Engineer: The target is a MarR-type helix-turn-helix domain protein. Its site spans helices, strands and adjoining loops, and the binder is a 71-residue minibinder.

Target sequence: MTSRKEELRKVTYGTFSLTQEFRKIQALRKDYDRTAFDILILISSRKRMRPSDIAAALQLNPSSITRRMQALLQEGLVSAEIDPSDQRSSLIALTQNGEEALERYFVRSVDTNDRLLENWSDEELKAFASMLSRYSEALKGWRLGQHPEQKEK

Starting binder sequence: SREDLEEFIEFARAFAADPEHDDDDRELFRIILEAVDEGPSDAEIRRMGRSVLRGVARGTPEGRRLLRALA

Computed backbone of the complex, before any changes:
Amino acid sequence: MTSRKEELRKVTYGTFSLTQEFRKIQALRKDYDRTAFDILILISSRKRMRPSDIAAALQLNPSSITRRMQALLQEGLVSAEIDPSDQRSSLIALTQNGEEALERYFVRSVDTNDRLLENWSDEELKAFASMLSRYSEALKGWRLGQHPEQKEK
Amino acid sequence: SREDLEEFIEFARAFAADPEHDDDDRELFRIILEAVDEGPSDAEIRRMGRSVLRGVARGTPEGRRLLRALA
């Protein structure tokens, strides 16, 4: 008989291990600006954001957002739009090129997972995808309950 | 043309220097101006300029003219 507490410990240690592994992978890909793609992912989720709100959401100081925003503008992946609620300010949105770049990133990520999980059964894959999504939503709900000012749209 | 690009750069400097404009909008122009000093091609600067002008100056005749001029 497996206790609920024992299974919760496995979840806890598993998420620590996963986080550490992602950090190691990011360190290996120094020629790949992960923060720039985090910005694209965030904007894709929220559609349009002020530069200052992007910096706050990703916990970036102004100089970090400046450098990444410069790269995204230079590559044509983002563009400014008028804020309908405040015509004196602008919102950053993905361009068509930005949407395509993000799509290519996700396709490559799916291909990588295909190789990582090649020995998993279809049933295992379906179960993992379902449980990962449920856990991610639970974490999001807990986080929003701790910090109501950071609610997502 | 280079004359259009130089006109855009002058506009961007004036915009970023004017405290009556929104801080985020001013920052977007500073980002471009810093890139100009670091040597990207004229085509890259035009792309950055169009990207920012779409939101910041889209509603003004000067902004729309510059947006077209940088095409």

Analyst: All structures and binding effects here are predictions from assessing computer-modelled interfaces, not measurements.

Engineer: The first mutant changes binder Asp24 to Gln. In helix 2, this aspartate lies against target Arg50, Pro51 and Ser52, hydrogen-bonding to the serine's side chain and backbone. What happens?

Analyst: Predicted affinity falls relative to the start, and no reliable binding pose emerges. Glutamine is longer and uncharged, so it probably fits those hydrogen bonds poorly.

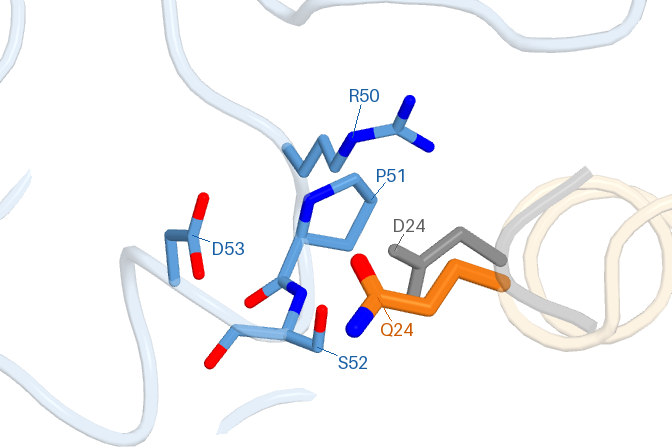
Asp24 to Gln is overlaid on the earlier pose, with the old side chain gray, the new one orange and target Arg50, Pro51 and Ser52 blue. Only one of the repeated predictions is pictured each time, with dashes for its possible hydrogen bonds; the description keeps to bonds found in a majority of the models.

Engineer: What about Gly55 to Ile in helix 3? Its backbone hydrogen-bonds to that of target Ala80.

Analyst: That is expected to reduce affinity, and the binder's placement becomes uncertain. A branched side chain may keep the two backbones apart.

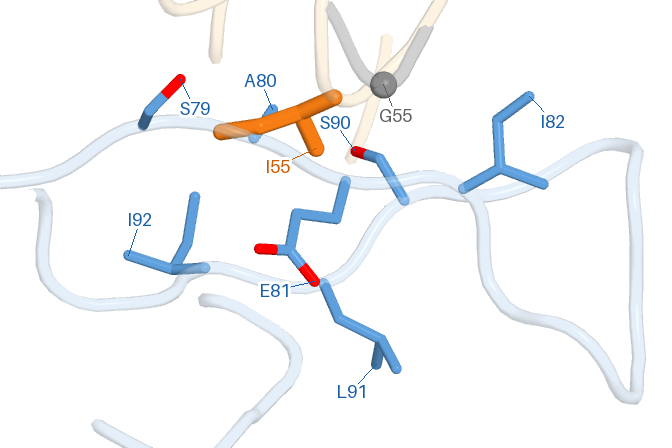
Gly55 to Ile is overlaid near target Ala80, Ile82 and Ser90.

Engineer: Take Glu20 to Asp, His21 to Ala, Ser51 to Leu and Val52 to Ala. Glu20 grazes target Arg88, His21 has no steady partner, Ser51 hydrogen-bonds through its backbone to target Ser79 and Ala80, and Val52 touches target Leu73.

Analyst: The set is predicted to be deleterious, with no dependable pose. Crowding at 51 or lost packing at 52 could contribute.

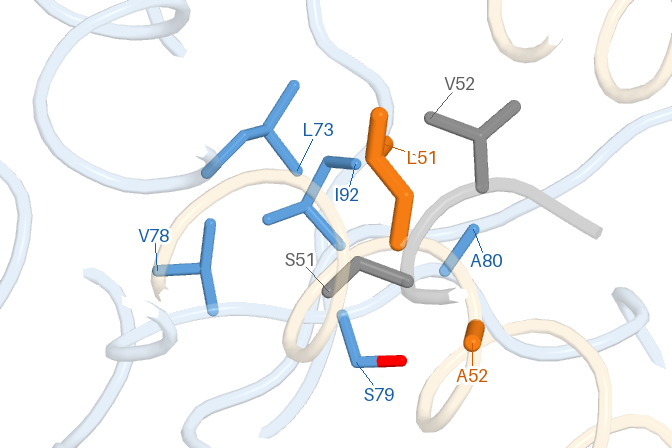
Ser51 to Leu and Val52 to Ala are overlaid near target Leu73, Ser79 and Ala80.

Engineer: And Glu44 to Met with Met48 to Gln? Glu44 hydrogen-bonds to target Gln74, while Met48 rests on target Gln70, Leu73 and Gln74.

Analyst: Predicted affinity falls, and the new contacts are unresolved. Glutamine may cover the target's leucine less well, though the two changes cannot be separated.

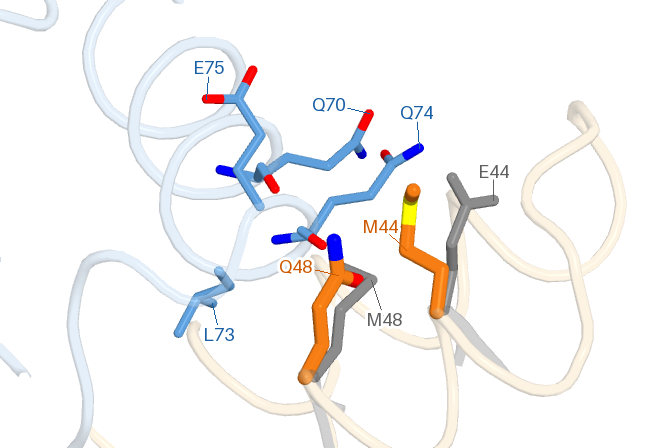
Glu44 to Met and Met48 to Gln are overlaid near target Gln70, Leu73 and Gln74.

Engineer: Consider Glu6 to Arg, Ala43 to Glu, Val52 to Ser and Arg54 to Lys. The first two lack steady contacts, Val52 meets target Leu73, and Arg54 brushes target Ser79, Ala80 and Ile82.

Analyst: This mutant is expected to reduce affinity and has no settled pose. A polar serine against that leucine is one possible cause.

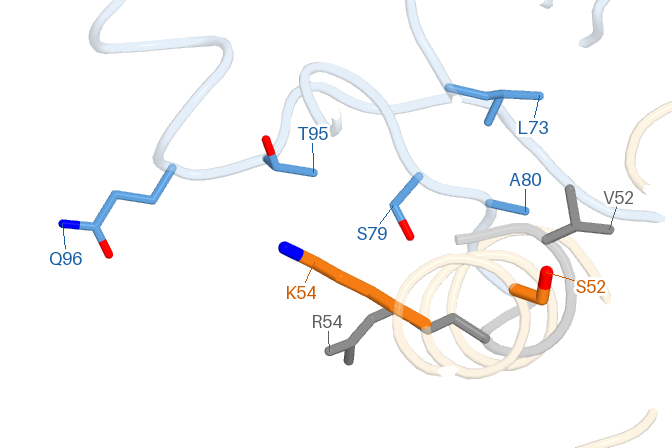
Val52 to Ser and Arg54 to Lys are overlaid near target Leu73, Ser79 and Ala80.

Engineer: Still from the starting design, what does Glu44 to Gln do? The glutamate both touches and hydrogen-bonds to target Gln74.

Analyst: Predicted affinity rises sharply, making this the current lead. Gln44 still rests against target Gln74, but without the hydrogen bond. The contacts don't explain the gain, though removing a negative charge near target Glu75 might help.

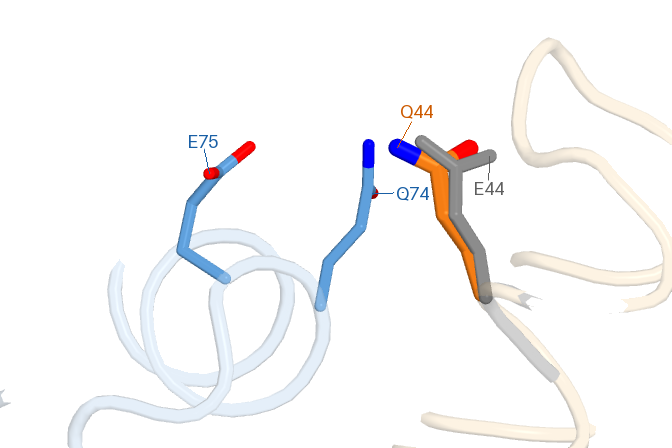
Glu44 to Gln is shown beside target Gln74 and Glu75.

Engineer: On that lead come Leu28 to Lys, Glu34 to Pro, Gln44 to Asn and Arg47 to Gln. Leu28 sits against target Pro51 and Ile92, and Glu34 grazes target Thr66 and Gln70. Gln44 touches target Gln74, whose backbone hydrogen-bonds to binder Arg47.

Analyst: Together they are predicted to be strongly deleterious, leaving no trustworthy pose. A charge in a hydrophobic patch and a proline within helix 2 are both plausible liabilities.

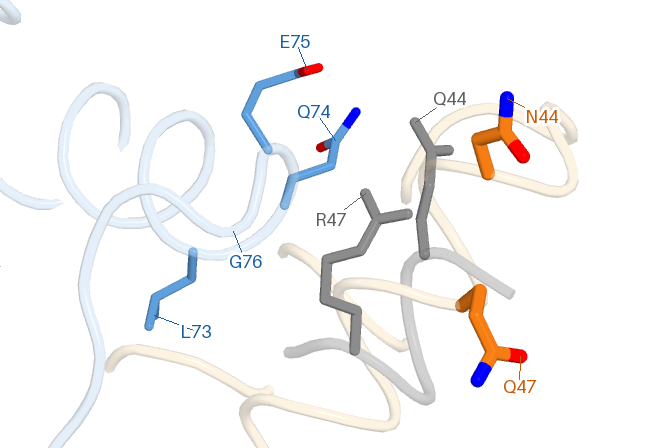
Gln44 to Asn and Arg47 to Gln are overlaid near target Gln74, Glu75 and Gly76.

Engineer: How about Ser51 to Ala alone? The serine lies on target Ser79, and its backbone bonds to target Ser79 and Ala80.

Analyst: It is expected to reduce affinity. Alanine keeps all those contacts, so they offer no explanation.

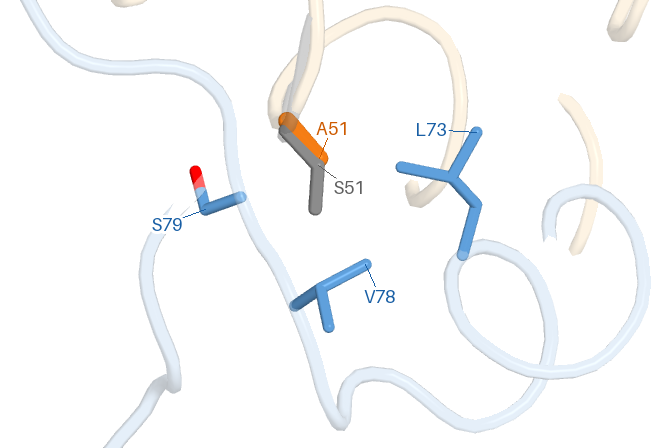
Ser51 to Ala is shown with target Leu73, Val78 and Ser79.

Engineer: And Asp25 to Gly? This helix 2 aspartate hydrogen-bonds to the backbone and side chain of target Ser90.

Analyst: Predicted affinity falls steeply, and the binder cannot be placed reliably. Glycine lacks the carboxylate that likely anchors it here, and may also loosen the helix.

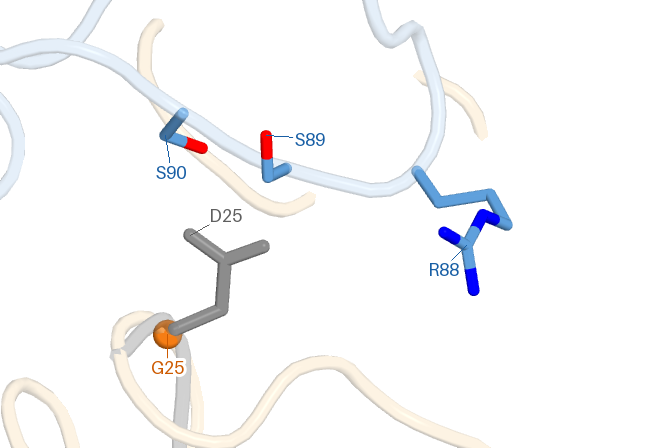
Asp25 to Gly is overlaid near target Arg88, Ser89 and Ser90.

Engineer: Next are Pro40 to Arg, Gln44 to Glu, Gly55 to Ala and Gly63 to Ala. Pro40 and Gln44 touch target Gln74, Gly55 skims the target strand around Ala80, and Gly63 has no steady contact.

Analyst: They are expected to reduce affinity greatly, and the pose is uncertain. Undoing the favorable change at 44 probably contributes, perhaps alongside crowding at 55.

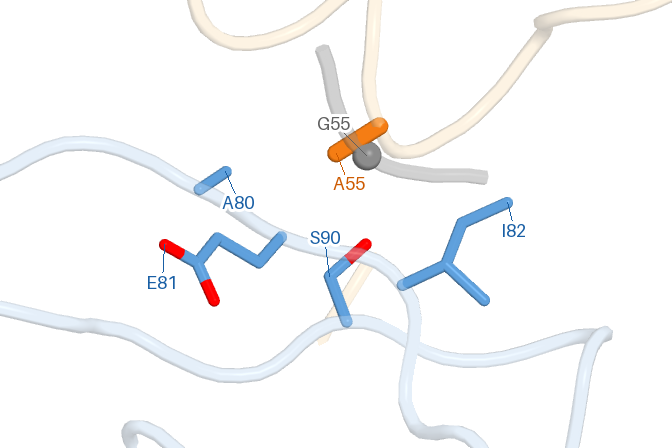
Gly55 to Ala is shown with target Ala80, Glu81, Ile82 and Ser90.

Engineer: What of Glu34 to Asp, Val56 to Ala, Gly59 to Asp and Leu67 to Tyr? Glu34 grazes target Thr66 and Gln70. Loop residue Val56 touches target Arg88 and bonds through its backbone to target Ser90. The other two lack steady contacts.

Analyst: The combination is predicted to be beneficial and becomes the current lead. Its contacts are faint: Asp34 with target Gln70, Ala56 with target Ala80 and Ser90, and Asp59 with target Arg88. Tyr67 has no steady partner, and Ser51 loses its bond to target Ser79. Attraction between Asp59 and the arginine might help, but this mutant singles out no change.

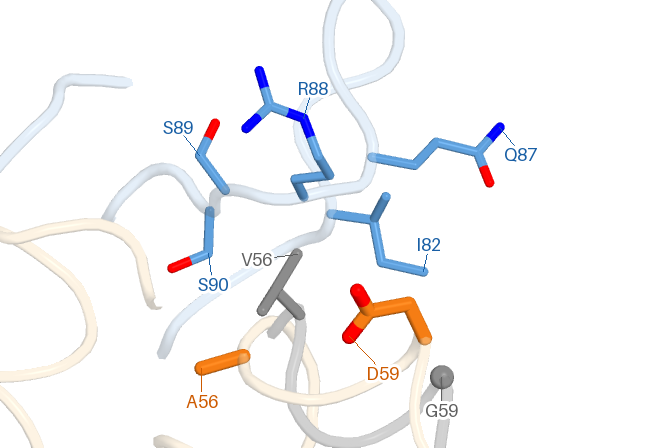
Val56 to Ala and Gly59 to Asp are shown with target Ile82, Arg88 and Ser90.

Engineer: From there, take Ala35 to Ile, Gln44 to Lys, Met48 to Leu and Asp59 to Glu. The first three together cover target Gln70, Leu73 and Gln74, while Asp59 brushes target Arg88.

Analyst: Predicted affinity falls a long way, with no clear pose. Branched side chains at 35 and 48 may fit poorly against the target helix.

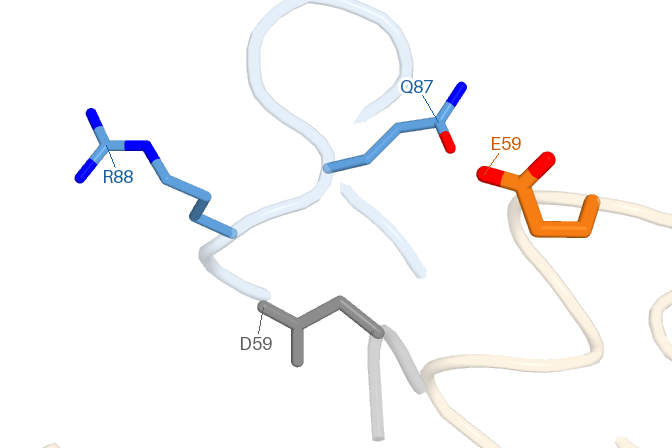
Asp59 to Glu is overlaid near target Gln87 and Arg88.

Engineer: Another mutant has Asp24 to Ser, Ile31 to Leu, Met48 to His and Ala56 to Leu. Asp24 now forms a salt bridge with target Arg50 besides bonding to target Ser52. Ile31 meets target Thr66, Met69 and Gln70, Met48 lies further along that target helix, and Ala56 grazes target Ala80 and Ser90.

Analyst: It is predicted to be highly deleterious. The new contacts are unresolved, but it plausibly disturbs both a charged anchor and hydrophobic packing.

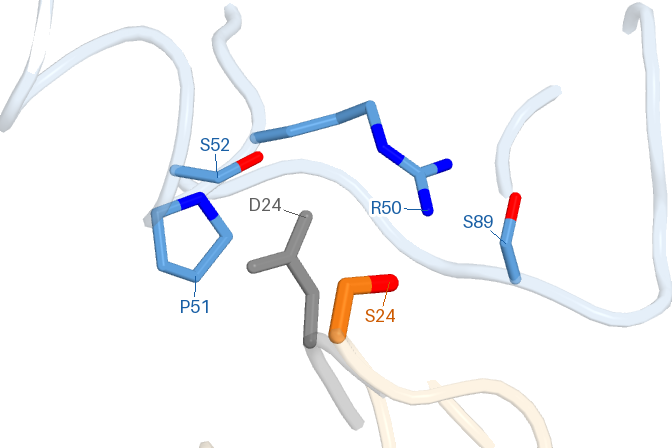
Asp24 to Ser is overlaid near target Arg50, Pro51 and Ser52.

Engineer: What about Leu28 to Trp alone, where leucine nestles against target Pro51 and Ile92?

Analyst: That is expected to reduce affinity sharply, and no reliable pose remains. The indole ring is probably too large for the space.

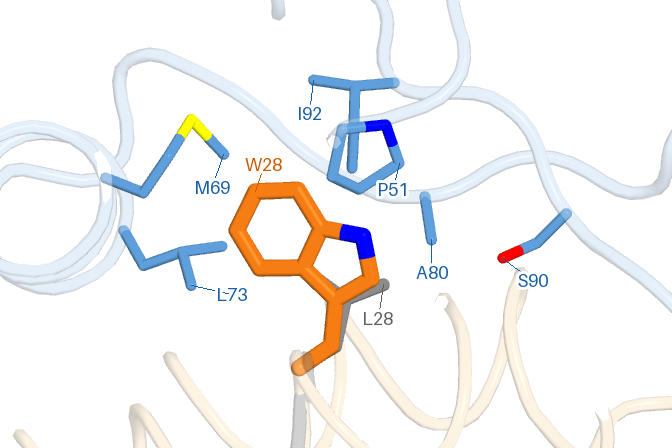
Leu28 to Trp is overlaid near target Pro51, Met69, Leu73 and Ile92.

Engineer: And Ala43 to Glu by itself? This helix 3 position has no steady target contact.

Analyst: Predicted affinity falls. Glutamate finds no steady partner either, so any cause is presumably indirect, such as added negative charge.

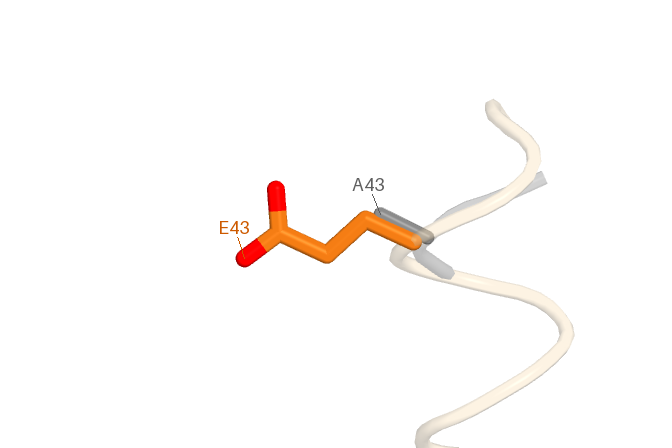
Ala43 to Glu is shown with no target residue close enough to draw.

Engineer: Consider Asp22 to Asn, Met48 to Val, Val52 to Asp and Asp59 to Asn. Loop residue Asp22 forms a salt bridge with target Arg50, Met48 and Val52 share target Leu73, and Asp59 brushes target Arg88.

Analyst: The set is predicted to be strongly deleterious, with uncertain placement. Losing the salt bridge and putting a charge beside the target's leucine could both be costly.

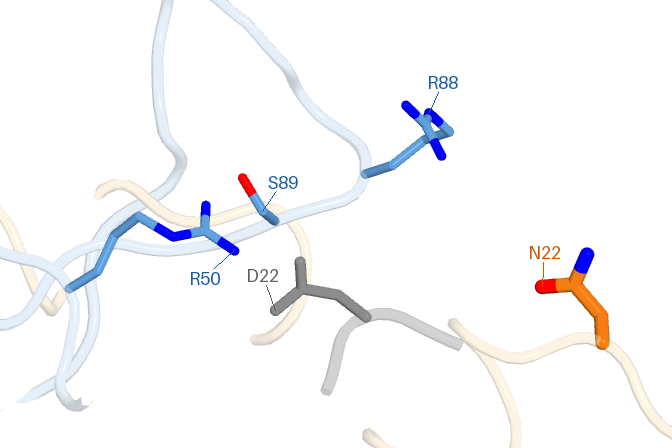
Asp22 to Asn is overlaid near target Arg50, Arg88 and Ser89.

Engineer: How does Asp24 to Tyr fare, given the aspartate's contacts with target Arg50, Pro51 and Ser52?

Analyst: Predicted affinity falls steeply, without a dependable pose. As with glutamine, the likely problem is replacing a compact carboxylate that serves both the arginine and the serine.

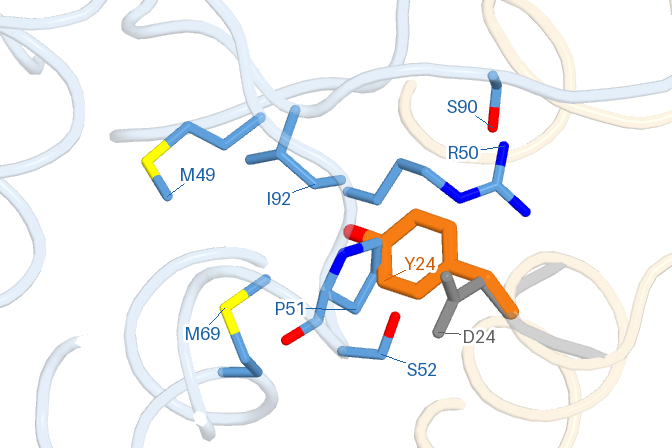
Asp24 to Tyr is overlaid near target Arg50, Pro51 and Ser52.

Engineer: What about Ala56 to Val, restoring the original residue? Alanine only skims target Ala80 and Ser90.

Analyst: The reversal is expected to reduce affinity. Valine makes the same faint contacts, so the reason is unclear, but this suggests Ala56 contributed to the earlier combined gain.

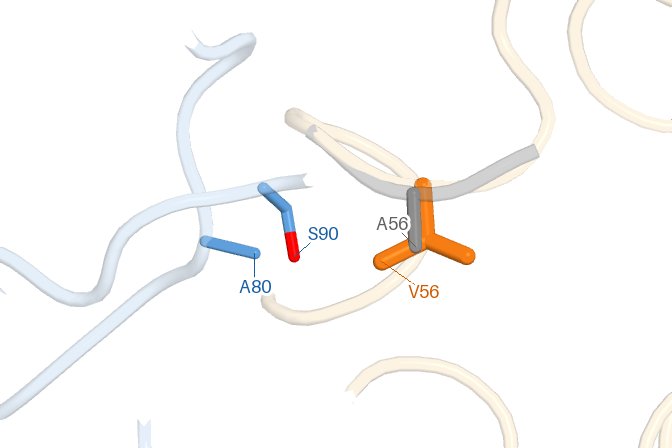
Ala56 to Val is shown with target Ala80 and Ser90.

Engineer: And Pro40 to Ala with Ser51 to Ala? Loop residue Pro40 touches target Gln74, while Ser51 lies on target Ser79 and shares a backbone hydrogen bond with target Ala80.

Analyst: The pair is expected to enhance affinity and becomes the current lead. Ala51 keeps both contacts, Ala40 only grazes target Gln74, and binder Gln44 stops resting on it. These contacts don't explain the gain. Since Ser51 to Ala alone is unfavorable in an earlier lead, the benefit may come from Ala40, the pairing or the changed background.

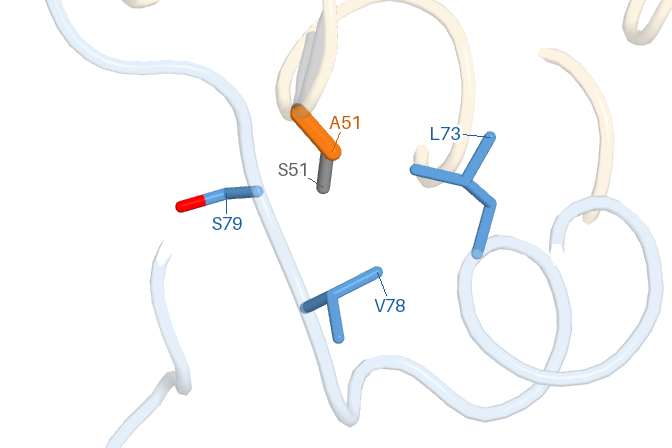
Ser51 to Ala is shown beside target Leu73, Val78 and Ser79.

Engineer: Which design is best overall?

Analyst: That one, with predicted affinity far above the start. It carries Glu34 to Asp, Pro40 to Ala, Glu44 to Gln, Ser51 to Ala, Val56 to Ala, Gly59 to Asp and Leu67 to Tyr, and its interface is modelled with confidence.

Final binder sequence: SREDLEEFIEFARAFAADPEHDDDDRELFRIILDAVDEGASDAQIRRMGRAVLRGAARDTPEGRRLYRALA

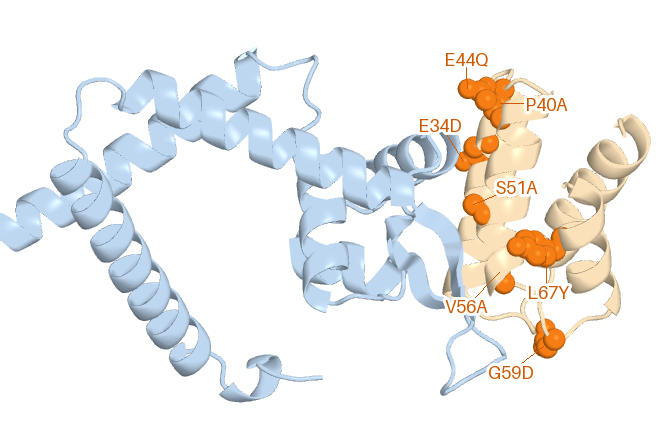
The final complex shows the target in pale blue and the binder in pale orange, with side chains that differ from the start as orange spheres.

Engineer: So what does this target want from a binder?

Analyst: The predictions favor short acidic anchors beside a closely fitted hydrophobic patch. Binder Asp22 and Asp24 pair with target Arg50, Asp24 also bonds to target Ser52, and Asp25 bonds to target Ser90. Single changes support keeping aspartate at 24 and 25. In the final model, binder Glu27 also bonds to target Thr66 and binder Glu38 pairs with target Arg67, though no mutant tests either.

The patch uses medium-sized nonpolar side chains: Leu28 against target Pro51 and Ile92, Ile31 against target Met69, and Met48 and Val52 against target Leu73. Only Leu28 is changed alone, so the case for the others is weaker.

Near the target strand, the predictions favor small binder residues, notably Gly55 and Ala56, with the backbones of 51 and 55 bonding to target Ala80. They also prefer glutamine to glutamate at 44. They argue against glutamate at 43, extra bulk at 28 or 55, removal of the aspartate anchors and, more tentatively, polar or charged side chains in the hydrophobic patch.